Client: The site chosen on the cyclic nucleotide-binding domain-containing protein from Butyrivibrio poses a mixed problem: oily side chains on its helices lie among acidic and basic ones. A binder has to cover the oil without stranding charges. What are we starting from?

Consultant: A minibinder of 68 residues, with two long helices joined by an acidic loop.

Target sequence: MTDKHTVITNLKGYEDGQVVFNEGDDSCCMYDVQKGKVGIFLNYGTDKQKKIAEIGAGRVFGEMGMVEGLPRSATAVSLSEFTVLAVITWETLSLYFKAKPSRVVQIMQHTSDRLRVTTKANSGLRASVEQTIEKIENGCSREDASKLLRKALENVEQAFAENK
Starting binder sequence: QELEEAKERARRVWKRKREIIEIFIDAFAENDDDDDDDDEVEEAWKSLVKQFLRNQEAFEELIAAEDQ

Computed backbone of the complex, before any changes:
Amino acid sequence: MTDKHTVITNLKGYEDGQVVFNEGDDSCCMYDVQKGKVGIFLNYGTDKQKKIAEIGAGRVFGEMGMVEGLPRSATAVSLSEFTVLAVITWETLSLYFKAKPSRVVQIMQHTSDRLRVTTKANSGLRASVEQTIEKIENGCSREDASKLLRKALENVEQAFAENK
Amino acid sequence: QELEEAKERARRVWKRKREIIEIFIDAFAENDDDDDDDDEVEEAWKSLVKQFLRNQEAFEELIAAEDQ
Repeated sequence: MTDKHTVITNLKGYEDGQVVFNEGDDSCCMYDVQKGKVGIFLNYGTDKQKKIAEIGAGRVFGEMGMVEGLPRSATAVSLSEFTVLAVITWETLSLYFKAKPSRVVQIMQHTSDRLRVTTKANSGLRASVEQTIEKIENGCSREDASKLLRKALENVEQAFAENK
Repeated sequence: QELEEAKERARRVWKRKREIIEIFIDAFAENDDDDDDDDEVEEAWKSLVKQFLRNQEAFEELIAAEDQ
């Protein structure tokens, strides 16, 4: 029975109804729910209050603030008598990934839902993406995956430079 | 004006996502332990690459559409 303890150095406990952060607060960290659950609210504390998400153990929240670099867009409130959150900052992110590698997928997945695919005459890019995915589906080493990822990063960065 | 702000936000978001991906890559670039044959790590790498490639396509289409 072995727990991973590599992200426990910055744990915070919350009581039922306690606010973790408010809409409009500076966004400097994200949270991984260790125990309990958190509600995400718009207009918290008003007649127009809306709960837009409920985050339980094994899930992260607040990552969009780190990705967008904007103030908190909603209020996070503990919904359990004892909620325990791991606080993850840019400085501790490497240790966090070493403890919980799959969390990188969760973070990246949340941002992909806001983009649309439009029809374009760029068959070369689509073919390259599908070919790479096929290689991954057939199995590749961690080293090969790293090379593909760095190449893809390079391609996107070049596209931004060309569009300024 | 709204298009330019959207493009700048997209660039900032991408830069930050790149930083997160680089941190993840660096955390596992060194073979910490060849015996640490963690299926979770391998699955995370595979899933990350697939998601990143699809995000790359979507980001490039977003940037192109904003010029219209």

The structures and binding outcomes here are all computed, and however plausible they look, none has been measured. The starting sequence also has no reliable modelled placement on the target, so its own contacts can't be read. It serves as the first parent sequence, and an edit set is carried forward only if it is predicted to improve on the parent.

Client: Round one, then: Arg18→Gln on helix 1 + Ala58→Gln on helix 2. A charge goes, and a small side chain grows. What happens?

Consultant: Predicted affinity is essentially unchanged, so the parent sequence stays. In the new model, binder Gln18 rests against target Leu153, while Gln58 only grazes Ser112. With no trustworthy earlier contacts to compare, the tie has no clear structural explanation.

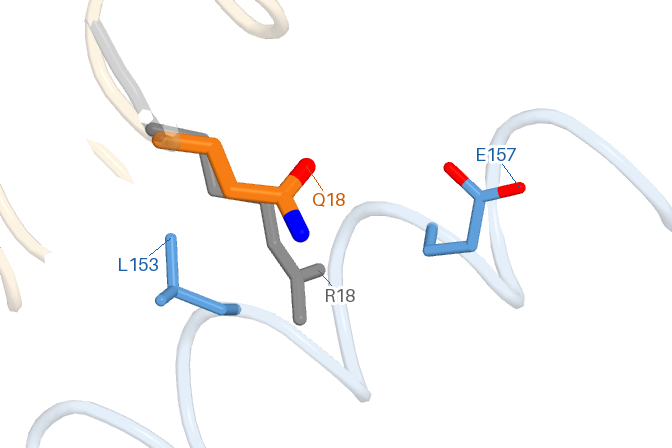
Arg18→Gln on the binder, with the old side chain gray, the new one orange, and target residues Leu153 and Glu157 blue. The close-ups each come from a single predicted structure, whose polar contacts are dashed; a bond that most other predictions lack is treated as absent in the text.

Client: Next, Ile23→Trp in helix 1 + Asp36→His in the loop. One adds aromatic bulk, the other removes an acid. Does the pair help?

Consultant: It is a poorer predicted binder, and the parent sequence is kept. Neither model places these residues dependably, so the contacts don't explain the drop. The much larger Trp may be hard to accommodate, but the two edits can't be separated.

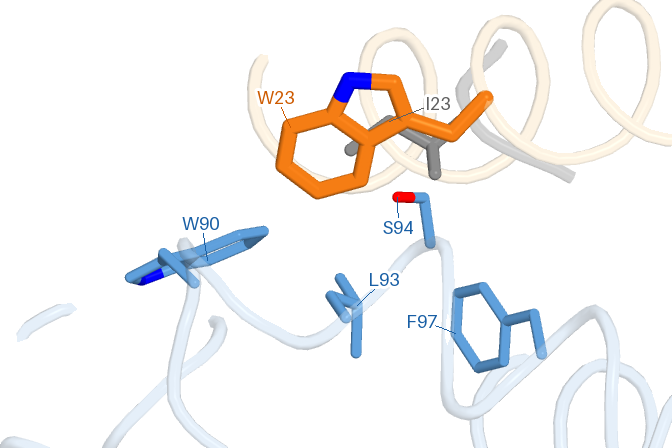
Ile23→Trp, drawn with target residues Trp90, Leu93, Ser94 and Phe97.

Client: What about Arg11→Glu + Phe28→Pro, both in helix 1? The first reverses a charge, and the second puts proline near the helix's end.

Consultant: The pair is predicted to bind more weakly, so the parent sequence remains. Reliable contacts are missing before and after. Proline is a poor fit within a helix, which may contribute, though the charge reversal could matter as much.

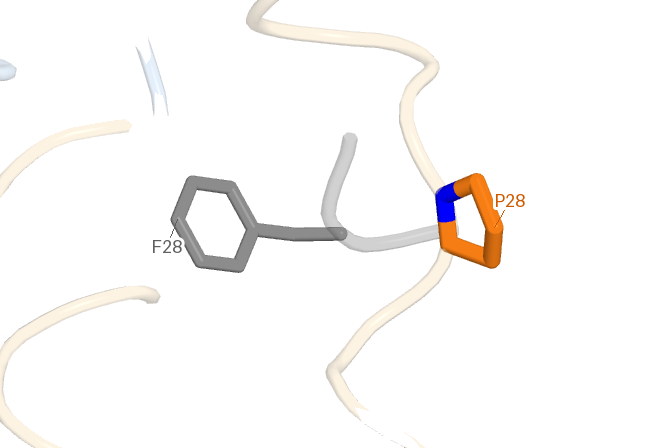
Phe28→Pro, with the old binder laid onto the new pose and no target residue close enough to be drawn.

Client: Glu57→Met, alone on helix 2, trades an acid for a flexible oily chain. How does it fare?

Consultant: It neither gains nor loses in predicted affinity, and the parent sequence stands. The interface is still not placed well enough to show what either side chain touches, so the contacts offer no reason.

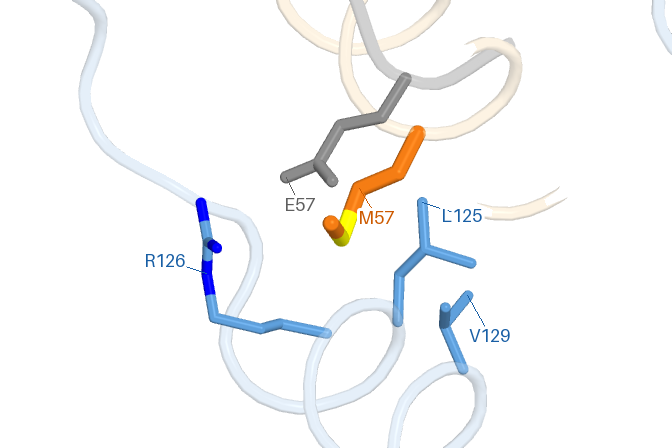
Glu57→Met, drawn with target residues Leu125, Arg126 and Val129.

Client: Now three together: Phe24→Ile on helix 1, + Gln56→Phe + Glu61→Thr on helix 2. Aromatic bulk leaves one helix and arrives on the other. Where does that land?

Consultant: Below the parent sequence in predicted binding, so none of the three is kept. No dependable contacts exist on either side of the comparison, and the result can't be pinned on one edit.

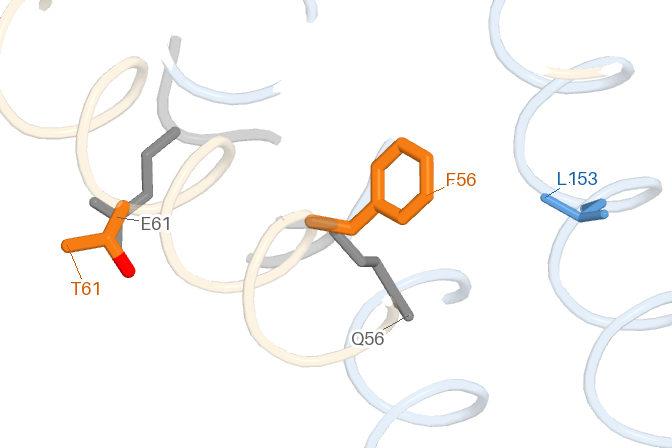
Gln56→Phe and Glu61→Thr, with the old binder laid onto the new pose and target residue Leu153 drawn.

Client: The next round is Arg16→Gln + Ile25→Arg on helix 1, + Ala44→Arg on helix 2. One charge disappears and two appear. What is the verdict?

Consultant: Predicted affinity decreases, and the parent sequence is retained. The contacts can't be read here either. Putting charge in place of the oily Ile25 may be costly, but this round doesn't isolate it.

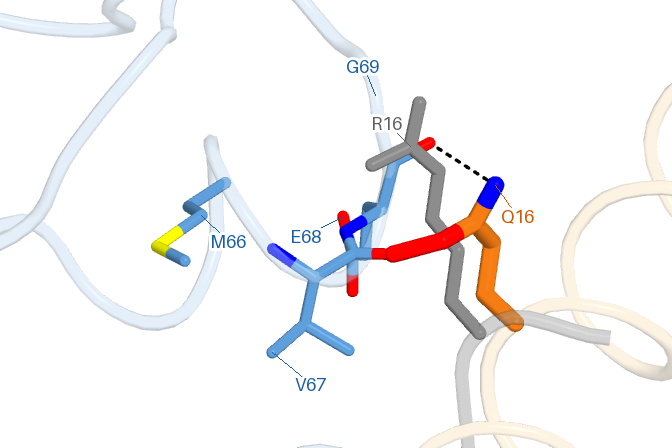
Arg16→Gln, with the old binder laid onto the new pose and target residues Met66, Val67, Glu68 and Gly69 drawn.

Client: Lys46→Arg + Glu60→Ile, both on helix 2. The first keeps its positive charge, while the second turns an acid into an oily residue. Does that change anything?

Consultant: Yes, this is a better predicted binder and becomes the parent sequence. Arg46 now lies against target Ile136, and Ile60 against Val156 and Ala159. The old contacts are unknown. An oily side chain plausibly suits that last pair better than an acid, though the credit belongs to both edits jointly.

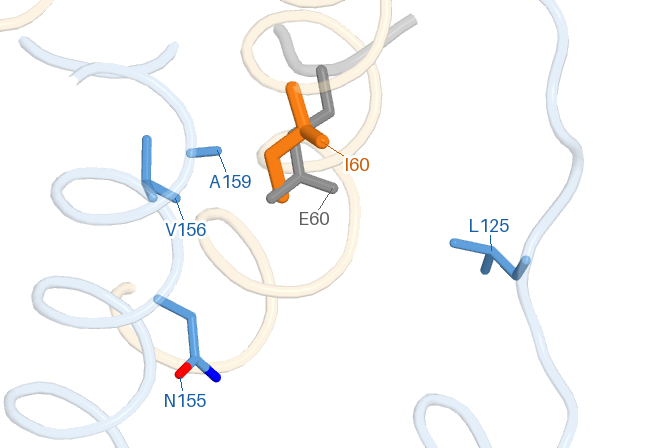
Glu60→Ile, drawn with target residues Leu125, Asn155, Val156 and Ala159.

Client: From that parent, Gln56→Lys + Glu61→Tyr on helix 2. Gln56 has been lightly touching target Ala152 and Val156, and Glu61 has been resting on Ala121. What follows?

Consultant: A large fall in predicted affinity, so both are dropped. The new side chains have no dependable placement, and those earlier contacts can't be confirmed. Lysine's charge may sit badly beside Ala152 and Val156, but the tyrosine is equally under suspicion.

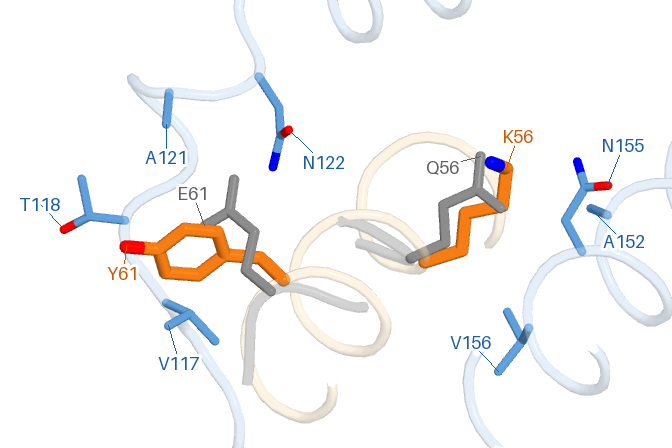
Gln56→Lys and Glu61→Tyr, drawn with target residues Val117, Thr118, Ala121, Asn122, Ala152, Asn155 and Val156.

Client: Ile25→Ser is a single edit on helix 1, where Ile25 covers target Leu149. Can a small polar residue do the job?

Consultant: Not according to the predictions: it scores below the parent sequence, which stays. Ser25 makes no lasting target contact. Elsewhere, binder Trp14 loses its hydrogen bond to Glu157, and Arg16 gives up contacts with Met66 and Glu68 while moving onto Trp90. The likely reason is the lost oily cover over Leu149.

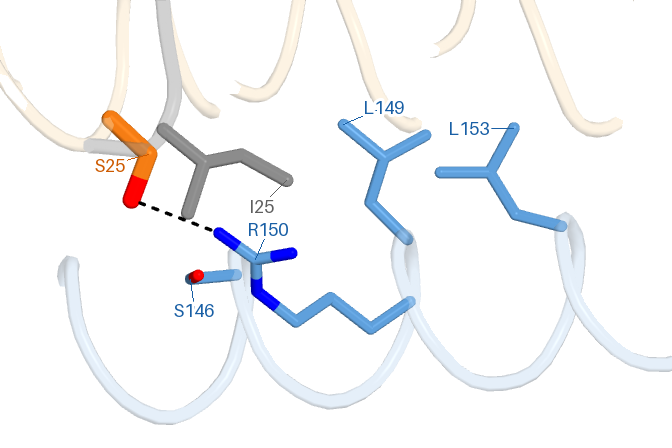
Ile25→Ser, drawn with target residues Ser146, Leu149, Arg150 and Leu153.

Client: Three more: Asp35→Gln in the loop, + Glu42→Tyr + Leu53→Phe on helix 2. Before the edit, Asp35 grazes Lys4, Glu42 lies on Arg142, and Leu53 covers Thr132 and Ile133. How do they do together?

Consultant: They make a poorer predicted binder, and the parent sequence is unchanged. Gln35 loses its slight contact. Tyr42 leaves Arg142 for Cys140, including a hydrogen bond to its backbone. Phe53 keeps Thr132 but exchanges Ile133 for Leu148 and Ala152, and binder Gln51 loses its hydrogen bond to the Val105 backbone. Swapping an acid for a neutral residue near Arg142 may hurt, but the round leaves the cause open.

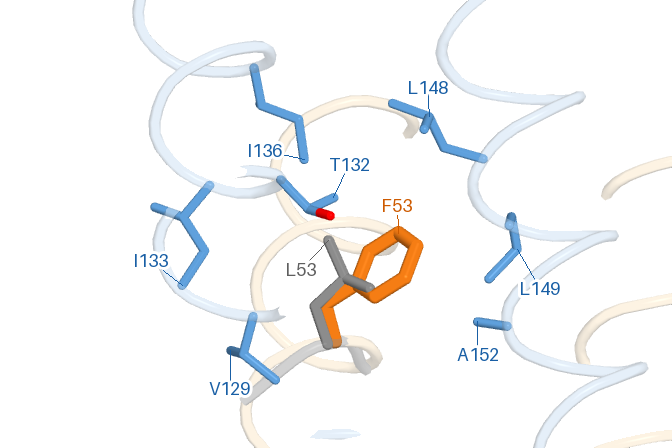
Leu53→Phe, drawn with target residues Val129, Thr132, Ile133, Ile136, Leu148, Leu149 and Ala152.

Client: Then Lys17→Gly + Phe24→His + Asp26→Asn, all on helix 1. Lys17 touches Met108 and Thr111 and hydrogen-bonds to Ser112. Phe24 covers Phe97, Pro101 and Val104, and Asp26 has no steady contact. What do the predictions say?

Consultant: Binding is predicted to be far weaker, so the parent sequence holds. The new arrangement can't be placed with confidence. Glycine has no side chain to replace lysine's contacts, and histidine is more polar than the phenylalanine it replaces. Either could contribute.

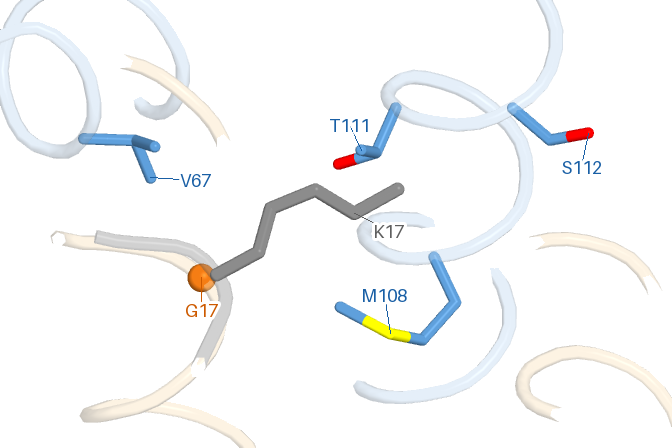
Lys17→Gly, drawn with target residues Val67, Met108, Thr111 and Ser112.

Client: Phe52→Tyr alone adds just a hydroxyl on helix 2, where Phe52 lies over target Leu149, Ala152, Leu153 and Val156. Is that tolerated?

Consultant: It is predicted to bind more weakly, and the parent sequence keeps its Phe52. Tyr52 has no dependable modelled position. Since the ring is retained, the added polar group in such oily surroundings is the likeliest problem.

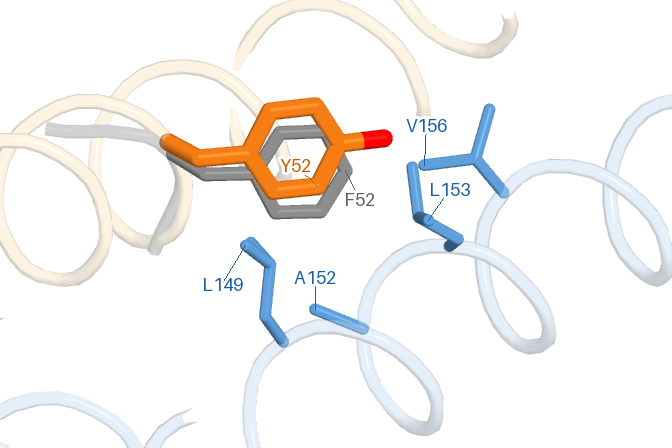
Phe52→Tyr, drawn with target residues Leu149, Ala152, Leu153 and Val156.

Client: Val41→Ile, also on helix 2, is a modest enlargement of a residue touching Pro101. Any effect?

Consultant: None worth counting in predicted affinity, so the parent sequence continues. Ile41 touches Arg142 instead of Pro101. One contact replaces another, and both side chains are oily, which may be why little changes.

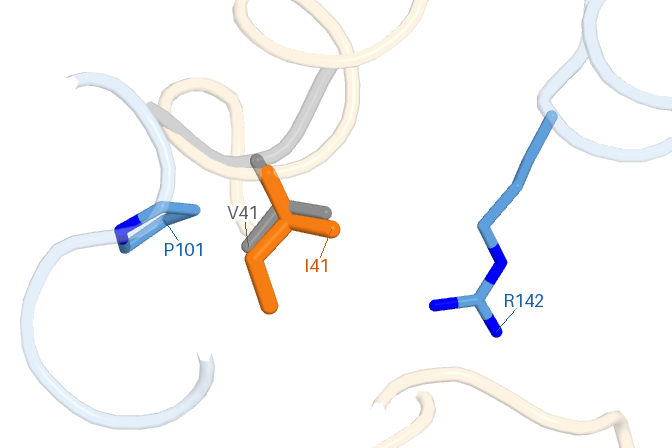
Val41→Ile, drawn with target residues Pro101 and Arg142.

Client: Trp14→Phe on helix 1 shrinks an aromatic. Trp14 packs against Leu153, Val156 and Phe160 and hydrogen-bonds to Glu157. Does losing that bond matter?

Consultant: The edit scores above the parent sequence in predicted binding and replaces it. Phe14 keeps all three oily contacts and also lies against Glu157, without the hydrogen bond. Arg18 gains Leu153, Val49 gains Leu148 and Gln56 gains Ala152, while Leu62 loses Thr119. A smaller, wholly nonpolar ring may simply suit this patch better.

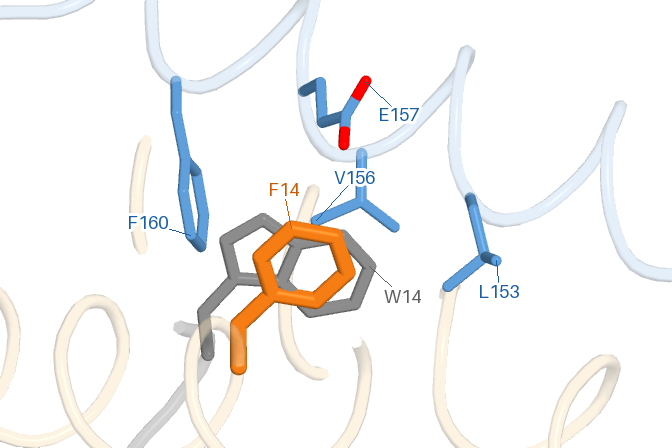
Trp14→Phe, drawn with target residues Leu153, Val156, Glu157 and Phe160.

Client: On that new parent, Arg18→Lys on helix 1, + Asp38→Gln + Glu57→Leu on helix 2. Arg18 packs on Leu153 and pairs with Glu157. Asp38 is idle, and Glu57 touches Leu125, Arg126 and Val129 while pairing with Arg126. What comes of it?

Consultant: Predicted affinity increases, and all three are carried forward. Lys18 preserves both the packing and the salt bridge, and Gln38 lightly meets Arg142. Leu57 retains its three neighbours but not the charge pair, which binder Glu61 now makes with Arg126. Leu53 gains Ile133. Some contacts go: Ile20 with Leu93, Gln51 with Gln109, Phe52 with Val156. Leucine may suit the oily neighbours, but no single edit earns the credit.

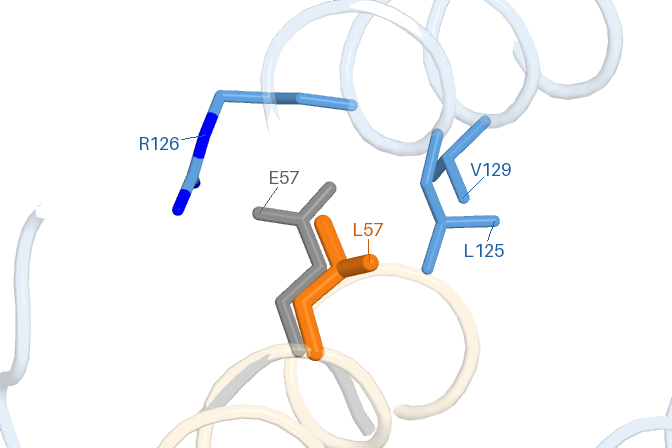
Glu57→Leu, drawn with target residues Leu125, Arg126 and Val129.

Client: Next, Ala44→Arg + Leu57→Ile, both on helix 2. Ala44 sits against Pro101, and Leu57 has the neighbours you just described. How does this pair fare?

Consultant: It is a far poorer predicted binder, and the parent sequence remains. Neither new side chain can be placed reliably. A long, charged arginine is a drastic change beside Pro101, but this round can't say how much the isoleucine adds.

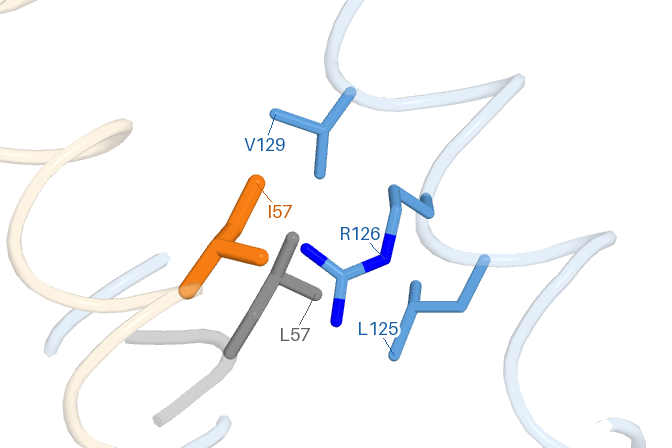
Leu57→Ile, with the variant laid onto the earlier design's pose and target residues Leu125, Arg126 and Val129 drawn.

Client: Ala44→Ser, then, on its own. It is a far smaller change at the same spot against Pro101. What now?

Consultant: Predicted affinity again decreases sharply, so Ala44 stays in the parent sequence. The serine model gives no dependable contacts. Added polarity is a possible reason, yet the size of the effect is more than the contacts can explain.

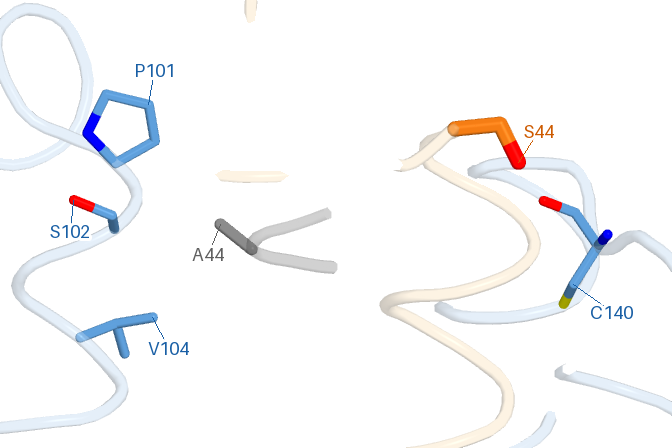
Ala44→Ser, with the variant laid onto the earlier design's pose and target residues Pro101, Ser102, Val104 and Cys140 drawn.

Client: Arg16→Asn + Phe28→Asn, both on helix 1. Arg16 lies along Val67, Glu68 and Gly69, and Phe28 covers Phe97, Lys98 and Pro101. Do two short polar residues serve there?

Consultant: Together they are predicted to bind more tightly, and they join the parent sequence. Asn16 hydrogen-bonds to the backbone of Met66 and Val67 and touches Val67 and Trp90. Asn28's side chain hydrogen-bonds to the Phe97 backbone, while its own backbone bonds to Arg142. Arg12 also gains Glu68, and Ser47 gains Val105. These polar contacts may outweigh the lost packing, but the edits are not separated.

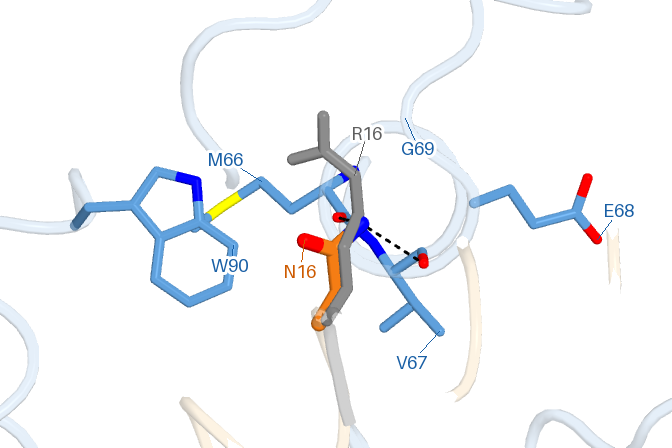
Arg16→Asn, drawn with target residues Met66, Val67, Glu68, Gly69 and Trp90.

Client: And Glu42→Asp + Gln56→Ser on helix 2? Glu42 has no steady contact in this parent, whereas Gln56 packs on Ala152 and hydrogen-bonds to Asn155.

Consultant: The predictions show no real difference, so the parent sequence is kept. Asp42 forms a salt bridge with Arg142, but Ser56 loses the Asn155 bond and only brushes Ala152 and Val156. Gln38 gains a hydrogen bond to Arg142 as Asn28's backbone loses one. Gains and losses may roughly cancel.

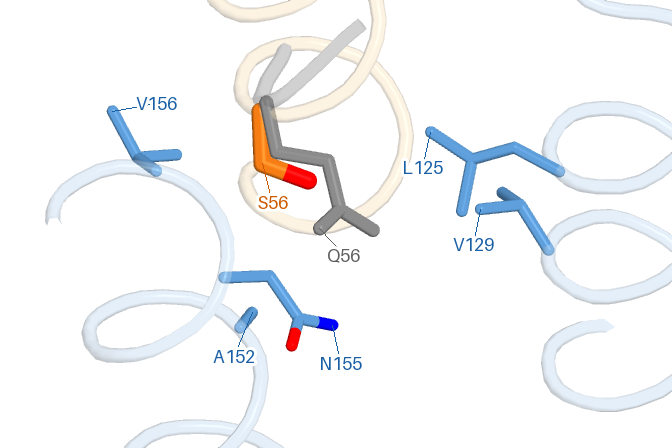
Gln56→Ser, drawn with target residues Leu125, Val129, Ala152, Asn155 and Val156.

Client: Which sequence is best overall?

Consultant: The current parent, carrying Trp14→Phe + Arg16→Asn + Arg18→Lys + Phe28→Asn + Asp38→Gln + Lys46→Arg + Glu57→Leu + Glu60→Ile. It is predicted to bind far more tightly than the starting sequence, and its modelled interface is now confidently placed.

Final binder sequence: QELEEAKERARRVFKNKKEIIEIFIDANAENDDDDDDQDEVEEAWRSLVKQFLRNQLAFIELIAAEDQ

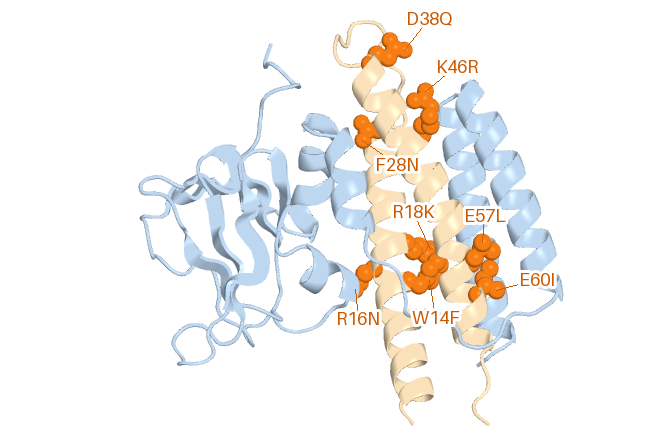
The whole final complex, with the target pale blue, the binder pale orange, and the side chains that differ from the start shown as orange spheres.

Client: So what does this target want from a binder?

Consultant: The predictions favor an oily core shared by both helices. Phe52 and Ile25 cover the Leu149 region, and single edits to Tyr52 or Ser25 both weaken predicted binding. At position 14, phenylalanine is favored over tryptophan against Leu153, Val156 and Phe160. Position 44, beside Pro101, favors plain alanine: serine alone is heavily penalized, and both sets containing arginine also do worse.

Ile60 near Val156 and Ala159, and Leu57 near Leu125 and Val129, look suitable, but each arrives with other edits. Methionine at 57 makes no difference in the starting sequence, and isoleucine is tried only alongside Arg44.

Around that core, charges should meet partners. Lys18 pairs with Glu157, Lys50 with Glu137, Arg54 with Glu130, and Glu61 with Arg126. At the edge, Asn16 and Asn28 reach the target's backbone at Met66, Val67 and Phe97, a gain seen only for the two together. Gln56 can bond to Asn155, though serine there, paired with Asp42, costs nothing overall.

What to avoid is polarity over the Leu149 patch and any enlargement of Ala44. Be wary, too, of proline at 28 and of losing Lys17 or Phe24, though those warnings come from combined edits and are less certain.